The target was an SCP2 domain-containing protein.

Target sequence: MNKRMVLGSDEYLSKFKEKINSDKEYAELASSVDDSYTLVLQSEPDKGIQETRVVGFEIKEGKMTDIWTGERETSFILSAPYRVWVDILLGKIGANRAFITRKLSIKGNMPRLLKTAKATDKLVTLLRELPTEFHGEYKSKSFG

Starting minibinder: EKSLLEILKLYMEYAEENPEDLGAEDLLEDEEDFEEFIEEEGGEDGEENIYYFRRLRAILRDYKDNQ

Co-folded model of the target and the binder:
């Protein structure tokens, strides 16, 4: 029996790292990446998302070498309300469109980030393969 | 924090040199609604935003059509 994992939980992060590190296509697309990322899932208390969740990870030579909860100094910081992350994972909006329409905020060296766009697209595809539980008003949108 | 115009320029500049690597095909979806947002969000920059956005989309389409 497959059990959904709460988005951003320790179990979710462990499976995310395992998924990335077992994928050959990701390893090829990300072979030249040497960067770290902070993802900020901003709270929406009026929607039942009481606290902001911060996770981070590091990619080197096509592998995720570390993943954590909490803040660290990283190459990039990607921030958005919880709903935006839900919409990206459901495929309702692409990450590029979310960024251009200002729903997703990105801090860091943008020219370098754009060079990794294909790897990022693959990473999102792999995330969508994880059985995912959302919280608050988004619980009914859980999948997998 | 970058403006929408700066973001569009960065995307377009990268796409001109590396159209096969950009991976931003989601920008080709829902063309008319997306262009309306780009123009309206720009205010006085609206015309310039549209110029770069259309150039970016043209590069992405041309690459896709020649695969």
């Amino acid at each position: 029996m497959n059990k959904r994992m709460v988005l951003g939980s320790d179990e979710y992060l462990s499976k995310f790292k395992e998924k990335i590190n077992s994928d050959k296509e990701y390893a090829e697309l990300a072979s030249s990446v040497d960067d770290s990322y902070t993802l900020v899932l901003q709270s929406e208390p009026d929607k039942g998302i009481q606290e902001t969740r911060v996770v981070g990870f590091e990619i080197k030579e096509g592998k995720m070498t570390d993943i954590w909860t909490g803040e660290r100094e990283t190459s990039f910081i990607l921030s958005a309300p919880y709903r935006v992350w839900v919409d990206i994972l459901l495929g309702k909006i692409g990450a590029n469109r979310a960024f251009i329409t200002r729903k997703l905020s990105i801090k860091g060296n943008m020219p370098r980030l754009l060079k990794t766009a294909k790897a990022t697209d693959k990473l999102v595809t792999l995330l969508r393969e994880l059985p995912t539980e959302f919280h608050g008003e988004y619980k009914s949108k859980s999948f997998g | 924090e970058k403006s929408l115009l700066e973001i569009l320029k960065l995307y377009m500049e990268y796409a001109e040199e590396n159209p096969e690597d950009l991976g931003a095909e989601d920008l080709l979806e829902d063309e008319e609604d997306f262009e309306e947002f780009i123009e309206e969000e720009g205010g006085e920059d609206g015309e310039e935003n549209i110029y770069y956005f259309r150039r970016l989309r043209a590069i992405l389409r041309d690459y896709k059509d020649n695969q």

Every structure and every verdict on binding here came from prediction, and none from experiment.

The first step, aspartate 30 to threonine in a binder loop, was predicted to be deleterious. The aspartate had only grazed the target's Arg97, yet the variant could not be placed on the target with confidence. Removing a negative charge near that arginine may have mattered more than so faint a contact suggested.

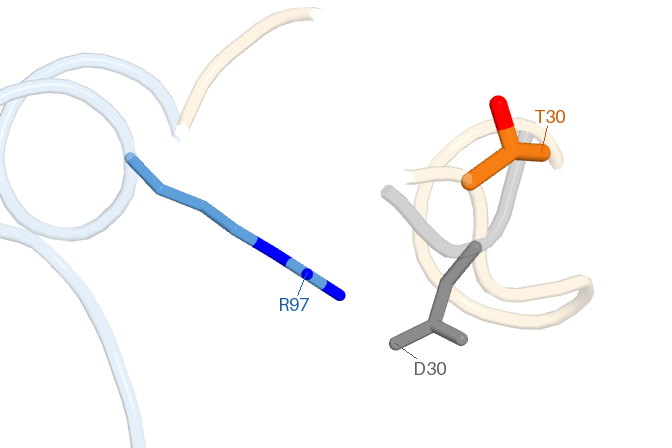
Aspartate 30 to threonine beside the target's Arg97, with the old side chain in gray, the new one in orange and target residues in blue. Here and below, any dashes link polar atoms that lie close in one sampled model; the discussion ignores those that don't recur across predictions.

Changing glutamate 29 to proline, in the same loop, also gave a predicted loss. The binder's Glu29 had hydrogen-bonded to the target's Arg97 through its backbone, and with proline no reliable binding mode emerged. Proline restricts the backbone and lacks an amide hydrogen, which may have unsettled the loop.

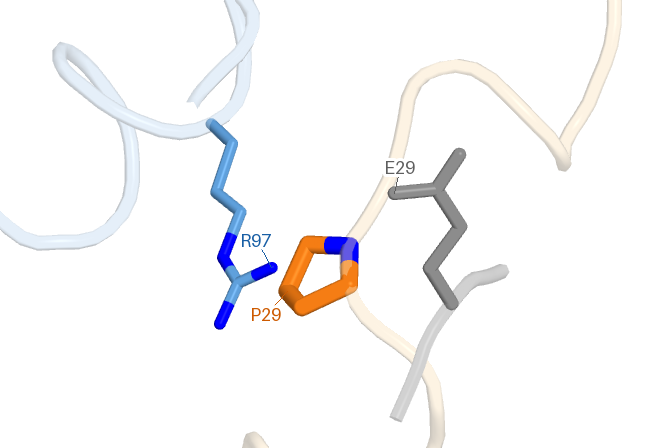
Glutamate 29 to proline, shown with the target's Arg97.

Phenylalanine 34 to asparagine, in the binder's second helix, came out behind in the prediction. The ring had rested against the target's Arg97, Ile100 and Thr101. A small polar amide probably could not cover that surface, and the variant's placement was uncertain. The starting design remained the parent sequence.

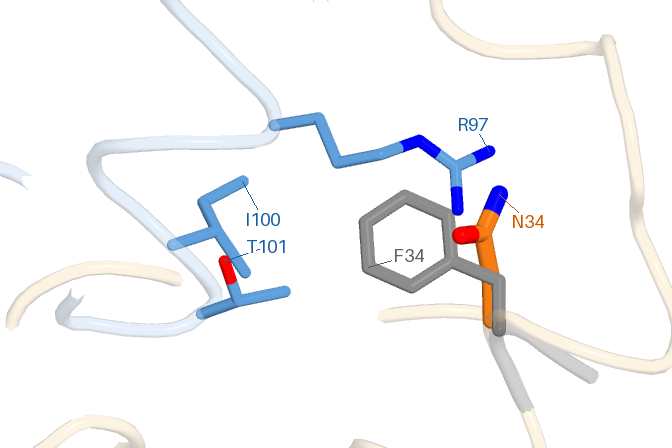
Phenylalanine 34 to asparagine, with the variant laid onto the earlier design's pose by the target's Arg97, Ile100 and Thr101.

Isoleucine 38 to tyrosine, a turn further along that helix, was predicted to be beneficial. The isoleucine had scarcely reached the target's Ile100, and the tyrosine made no consistent target contact. Elsewhere, the binder's Ile7, Tyr14 and Asp21 gained packing on the target's Ile100, Pro111 and Lys115, respectively. The binder's Glu29 lost its backbone bond to Arg97, and Phe34 its contact with Ile100. The benefit may have been indirect, through a shift in how the binder sat. This variant became the parent sequence.

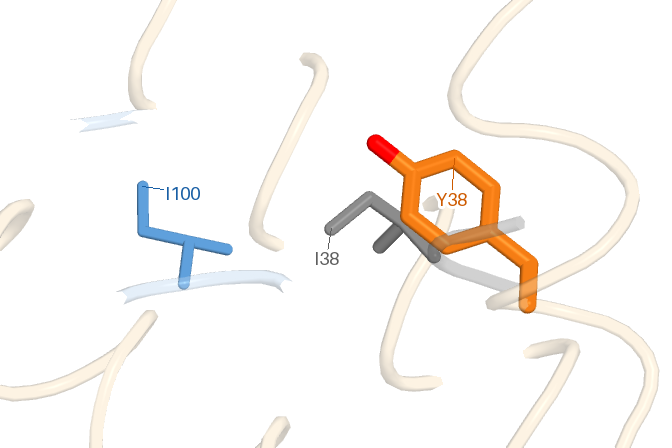
Isoleucine 38 to tyrosine near the target's Ile100.

Aspartate 33 to glutamate, also in the second helix, brought a predicted gain. The aspartate had packed against the target's Arg97 and formed a salt bridge with it. Glutamate kept the bridge and also paired with the target's Lys103, plausibly because its extra methylene gave the charge more reach. The binder's Tyr38 now hydrogen-bonded to the backbone of the target's Ile100, while its Glu1 and Lys2 engaged the target's Arg102 and Met110. The binder's Asp26 let go of the target's Gly94 and lost its hydrogen bonds to Asn96. The mutation was carried forward.

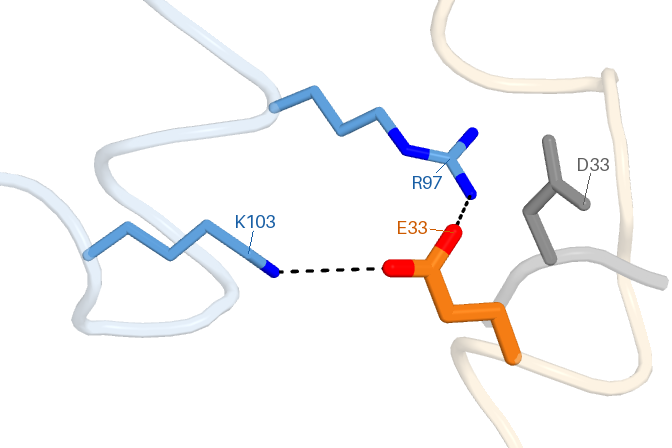
Aspartate 33 to glutamate with the target's Arg97 and Lys103.

The next step, tyrosine 11 to leucine in the binder's first helix, was predicted to be strongly deleterious. Tyrosine had hydrogen-bonded to the target's Asn96 while packing against that residue, Phe99, Ile100 and Leu114. Leucine kept the hydrophobic character but offered neither the broad ring nor the hydroxyl, and no dependable complex was modelled. This mutation could not show which feature mattered more.

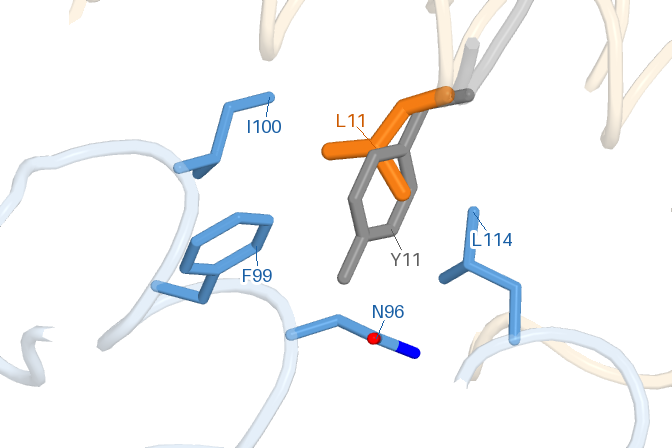
Tyrosine 11 to leucine among the target's Asn96, Phe99, Ile100 and Leu114.

A large predicted loss followed from tyrosine 14 to glutamine, a turn along the same helix. The tyrosine had lain against the target's Leu114 and Lys115 and hydrogen-bonded to the Leu114 backbone. Glutamine still touched both residues but lacked that bond. A flexible amide was probably also a poorer cover than a ring for the leucine and the lysine's hydrocarbon stem.

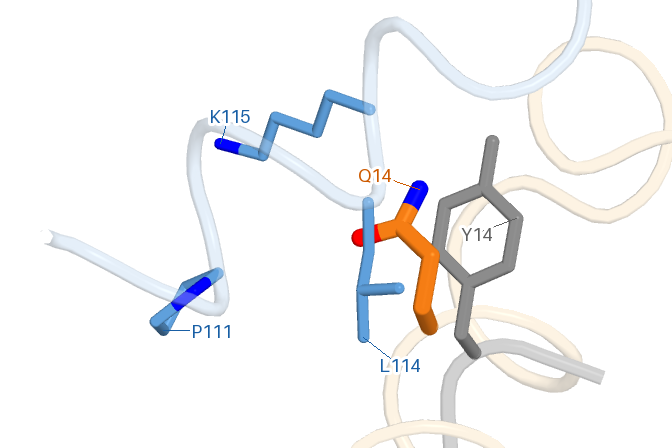
Tyrosine 14 to glutamine beside the target's Pro111, Leu114 and Lys115.

With phenylalanine 34 to aspartate, the binder came out far behind in the prediction. Aspartate formed a salt bridge with the target's Arg97 but gave up the ring's packing on Arg97, Ile100 and Thr101. The binder's Glu1 also lost its bridge to the target's Arg102, and its Leu8 came away from Ile100. A new charge pair apparently could not replace nonpolar coverage here.

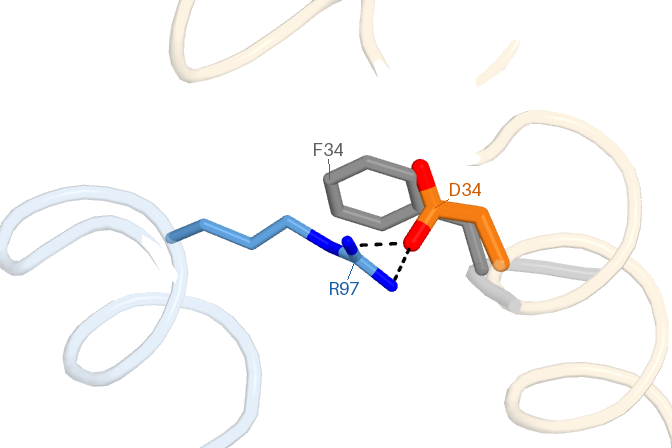
Phenylalanine 34 to aspartate by the target's Arg97, with the old binder laid onto the new pose.

Leucine 10 to valine, in the first helix, came out ahead in the prediction. Both side chains packed on the target's Met110 and Pro111, so the contacts did not explain the difference. The shorter, branched valine may simply have fitted that surface more comfortably. It joined Glu33 and Tyr38 in the parent sequence.

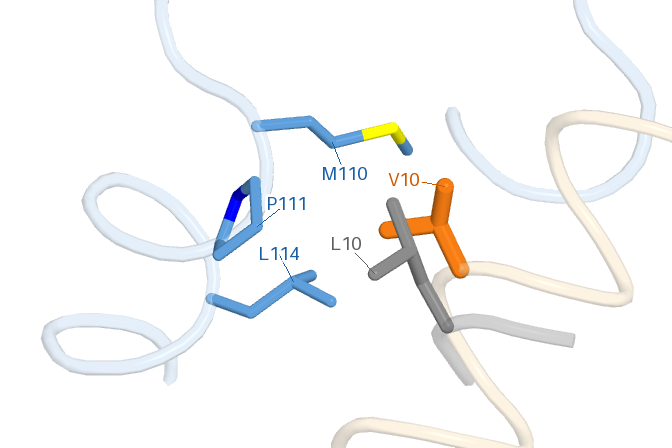
Leucine 10 to valine against the target's Met110, Pro111 and Leu114.

Leucine 22 to tryptophan, in the loop after the first helix, was predicted to be highly deleterious. Both residues packed on the target's Leu114, but leucine's backbone hydrogen bond to the target's Asn96 disappeared. The binder's Glu20 also lost its backbone bond to the target's Lys118. In exchange, the binder's Asp21 packed and formed a salt bridge with Lys118, and its Asp26 bonded to Asn96. The bulky indole seemed to have rearranged the loop at a cost these additions did not repay.

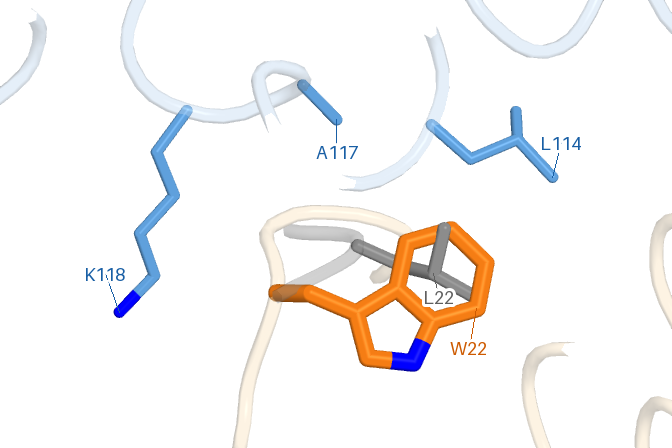
Leucine 22 to tryptophan near the target's Leu114, Ala117 and Lys118.

Valine 10 to alanine produced a predicted loss. Alanine still met the target's Met110 but no longer reached Pro111, although the binder's Tyr11 gained packing on the target's Asn96. Since valine had also outperformed leucine, the site appeared to favor an intermediate size, just enough to span the methionine and proline. Valine stayed in the parent sequence.

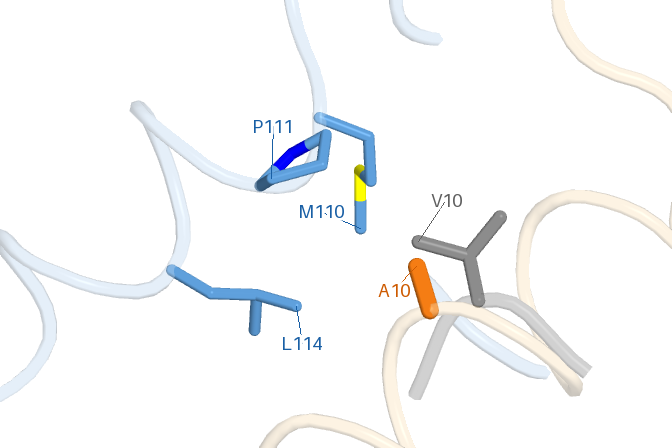
Valine 10 to alanine with the target's Met110, Pro111 and Leu114.

For aspartate 26 to lysine, in the binder's loop, the predicted loss was large. Aspartate had hydrogen-bonded to the backbone of the target's Arg97, whereas lysine packed on the target's Asp121. The binder's Tyr11 lost its bond to the target's Asn96, and its Leu27 left the target's Ile100, though Phe34 regained contact there. Lysine's amine cannot accept a backbone hydrogen bond, and its positive charge was probably unwelcome near the arginine.

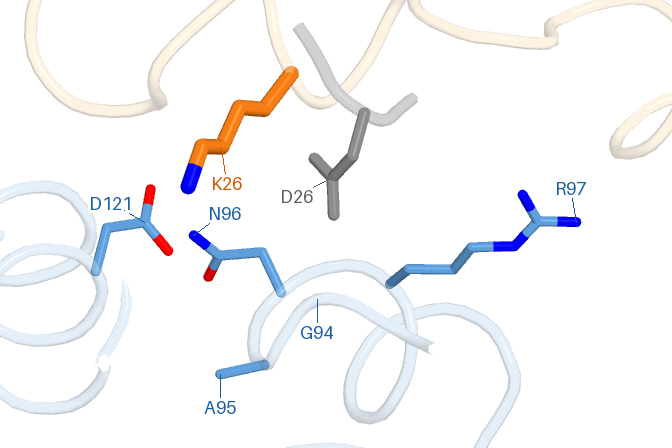
Aspartate 26 to lysine, shown with the target's Gly94, Ala95, Asn96, Arg97 and Asp121.

Phenylalanine 34 to alanine fell well behind the parent sequence in the prediction. Where the ring had packed on the target's Arg97 and Thr101, the methyl group only brushed Arg97. The binder's Asp30 and Glu33 lost their salt bridges to that arginine, and its Tyr11 lost the bond to the target's Asn96. New loop contacts, from the binder's Asp26 to Gly94 and Asn96 and from its Glu29 to Arg97, did not compensate. The ring may have helped hold the arginine where the acids could reach it.

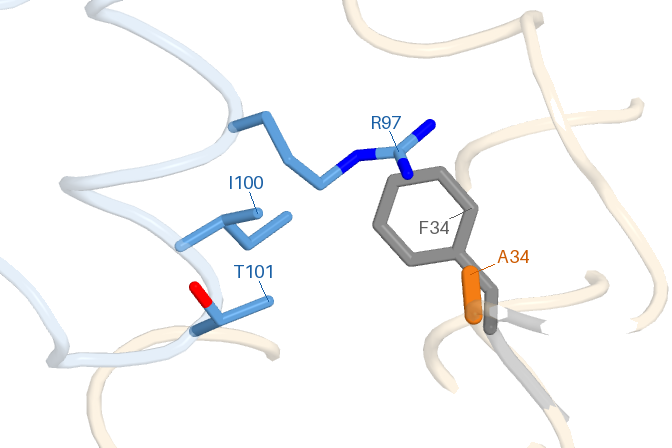
Phenylalanine 34 to alanine by the target's Arg97, Ile100 and Thr101.

Phenylalanine 37 to aspartate, in the second helix, was predicted to be severely deleterious. This ring had packed on the target's Thr101, and the variant had no trustworthy position on the target. A short, charged side chain was likely a poor partner for the threonine's methyl group, and it may also have weakened the binder's own packing.

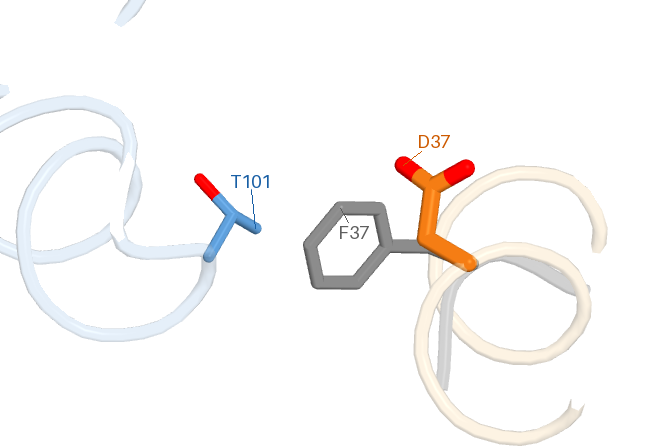
Phenylalanine 37 to aspartate next to the target's Thr101.

Leucine 56 to lysine, in the binder's third helix, led to a large predicted loss. The leucine had made only glancing contact with the target's Ile100, too little to explain why the variant could not be confidently placed. One possibility was that it supported the packing of the binder's helices, which a charge would disturb.

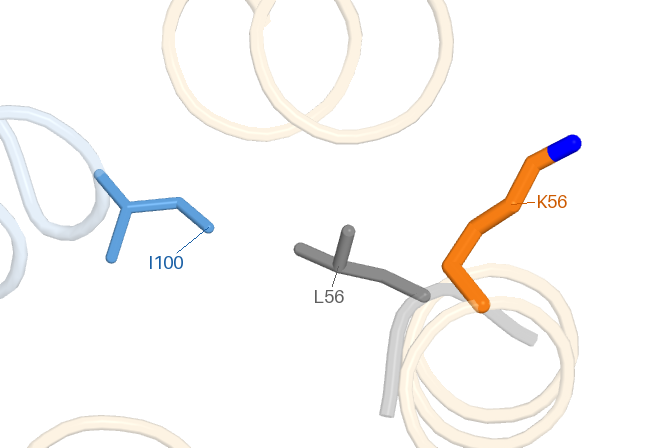
Leucine 56 to lysine near the target's Ile100, with the variant laid onto the earlier design's pose.

Glutamate 1 to methionine, at the binder's amino terminus, came out far behind in the prediction. Glutamate had only skimmed the target's Arg102 in this comparison, though it had formed a salt bridge there in earlier models. Methionine packed on the arginine, while the binder's Lys2 lost contact with the target's Met110. Losing the charge attraction may have contributed, but the contacts only partly accounted for so large an effect.

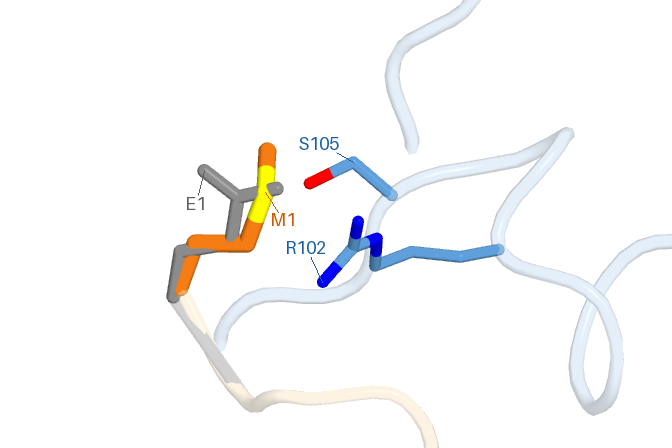
Glutamate 1 to methionine beside the target's Arg102 and Ser105.

Phenylalanine 34 to glutamine was predicted to be strongly deleterious. Glutamine kept the packing on the target's Arg97 but not on Thr101. The binder's Glu33 lost its bridge to Arg97, and hydrogen bonds from its Lys2 to the target's Arg102 and from its Tyr38 to the target's Ile100 vanished. Only the binder's Asp26 gained a contact, with the target's Gly94. Like asparagine, aspartate and alanine, glutamine probably supplied too little nonpolar surface.

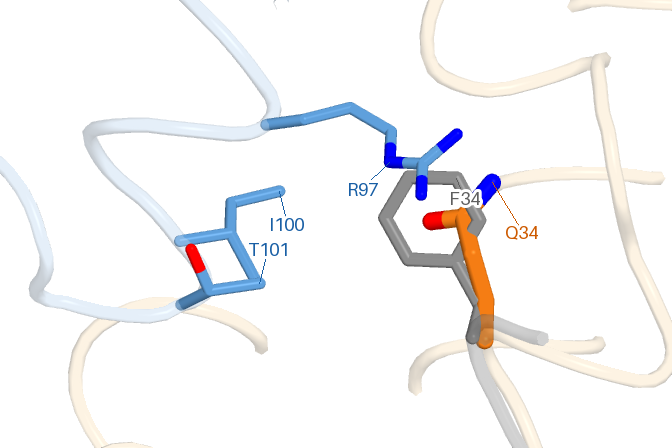
Phenylalanine 34 to glutamine with the target's Arg97, Ile100 and Thr101.

Aspartate 26 to threonine gave a predicted loss, though a smaller one than lysine had. The hydrogen bond to the backbone of the target's Arg97 went, and threonine found no stable contact in its place. Both replacements had lost this bond, suggesting that the short carboxylate was well matched to the site.

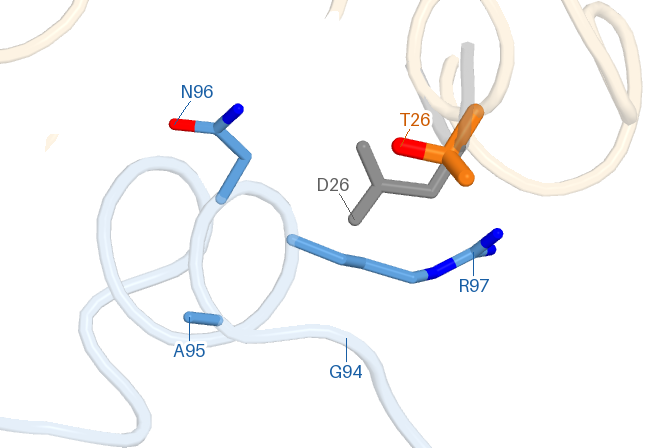
Aspartate 26 to threonine near the target's Gly94, Ala95, Asn96 and Arg97.

The best design overall carried leucine 10 to valine, aspartate 33 to glutamate and isoleucine 38 to tyrosine. It came out far ahead of the starting design in the prediction, with a confidently modelled interface.

Final sequence: EKSLLEILKVYMEYAEENPEDLGAEDLLEDEEEFEEFYEEEGGEDGEENIYYFRRLRAILRDYKDNQ

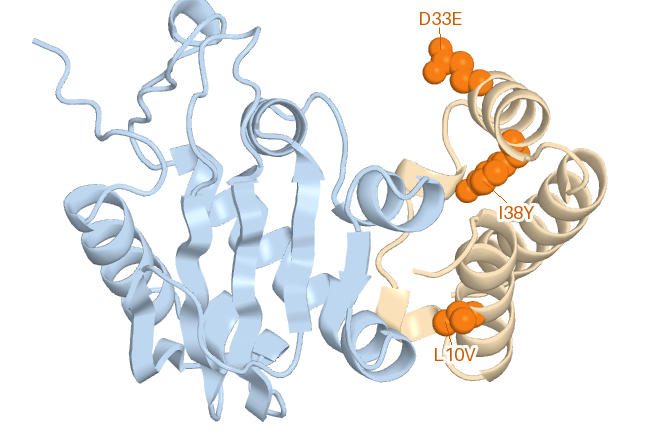
The whole final complex, with the target in pale blue, the binder in pale orange and side chains that differ from the start as orange spheres.

On the binder's first helix, the predictions favored tyrosine at positions 11 and 14. In the final model, Tyr11 bonded to the target's Asn96 and covered Phe99, Ile100, Met110 and Leu114, while Tyr14 lay on the target's Pro111, Leu114 and Lys115. Position 10 did best with a compact hydrophobic valine against the target's Met110 and Pro111. The binder's Leu4, Ile7, Leu8 and Leu27 added packing around the target's Ile100, but were never varied.

On the second helix, the predictions favored phenylalanine at positions 34 and 37, over the target's Thr101, and tyrosine at 38, which ended up bonded to the backbone of the target's Ile100. Around the target's Arg97 they favored acids, with the binder's Asp26 bonding to its backbone and Asp30 and Glu33 pairing with its side chain. The reach of Glu33 to the target's Lys103 did not persist in the final model. The binder's loop also relied on backbone hydrogen bonds, from Glu20 to the target's Lys118 and from Leu22 and Gly23 to its Asn96.

The predictions argued against trading the interface rings for smaller or polar side chains, even when a salt bridge resulted, and against removing the acids at binder positions 1, 26 and 30. They also disfavored tryptophan at 22, proline at 29 and lysine in place of Leu56, a residue that mattered despite hardly meeting the target.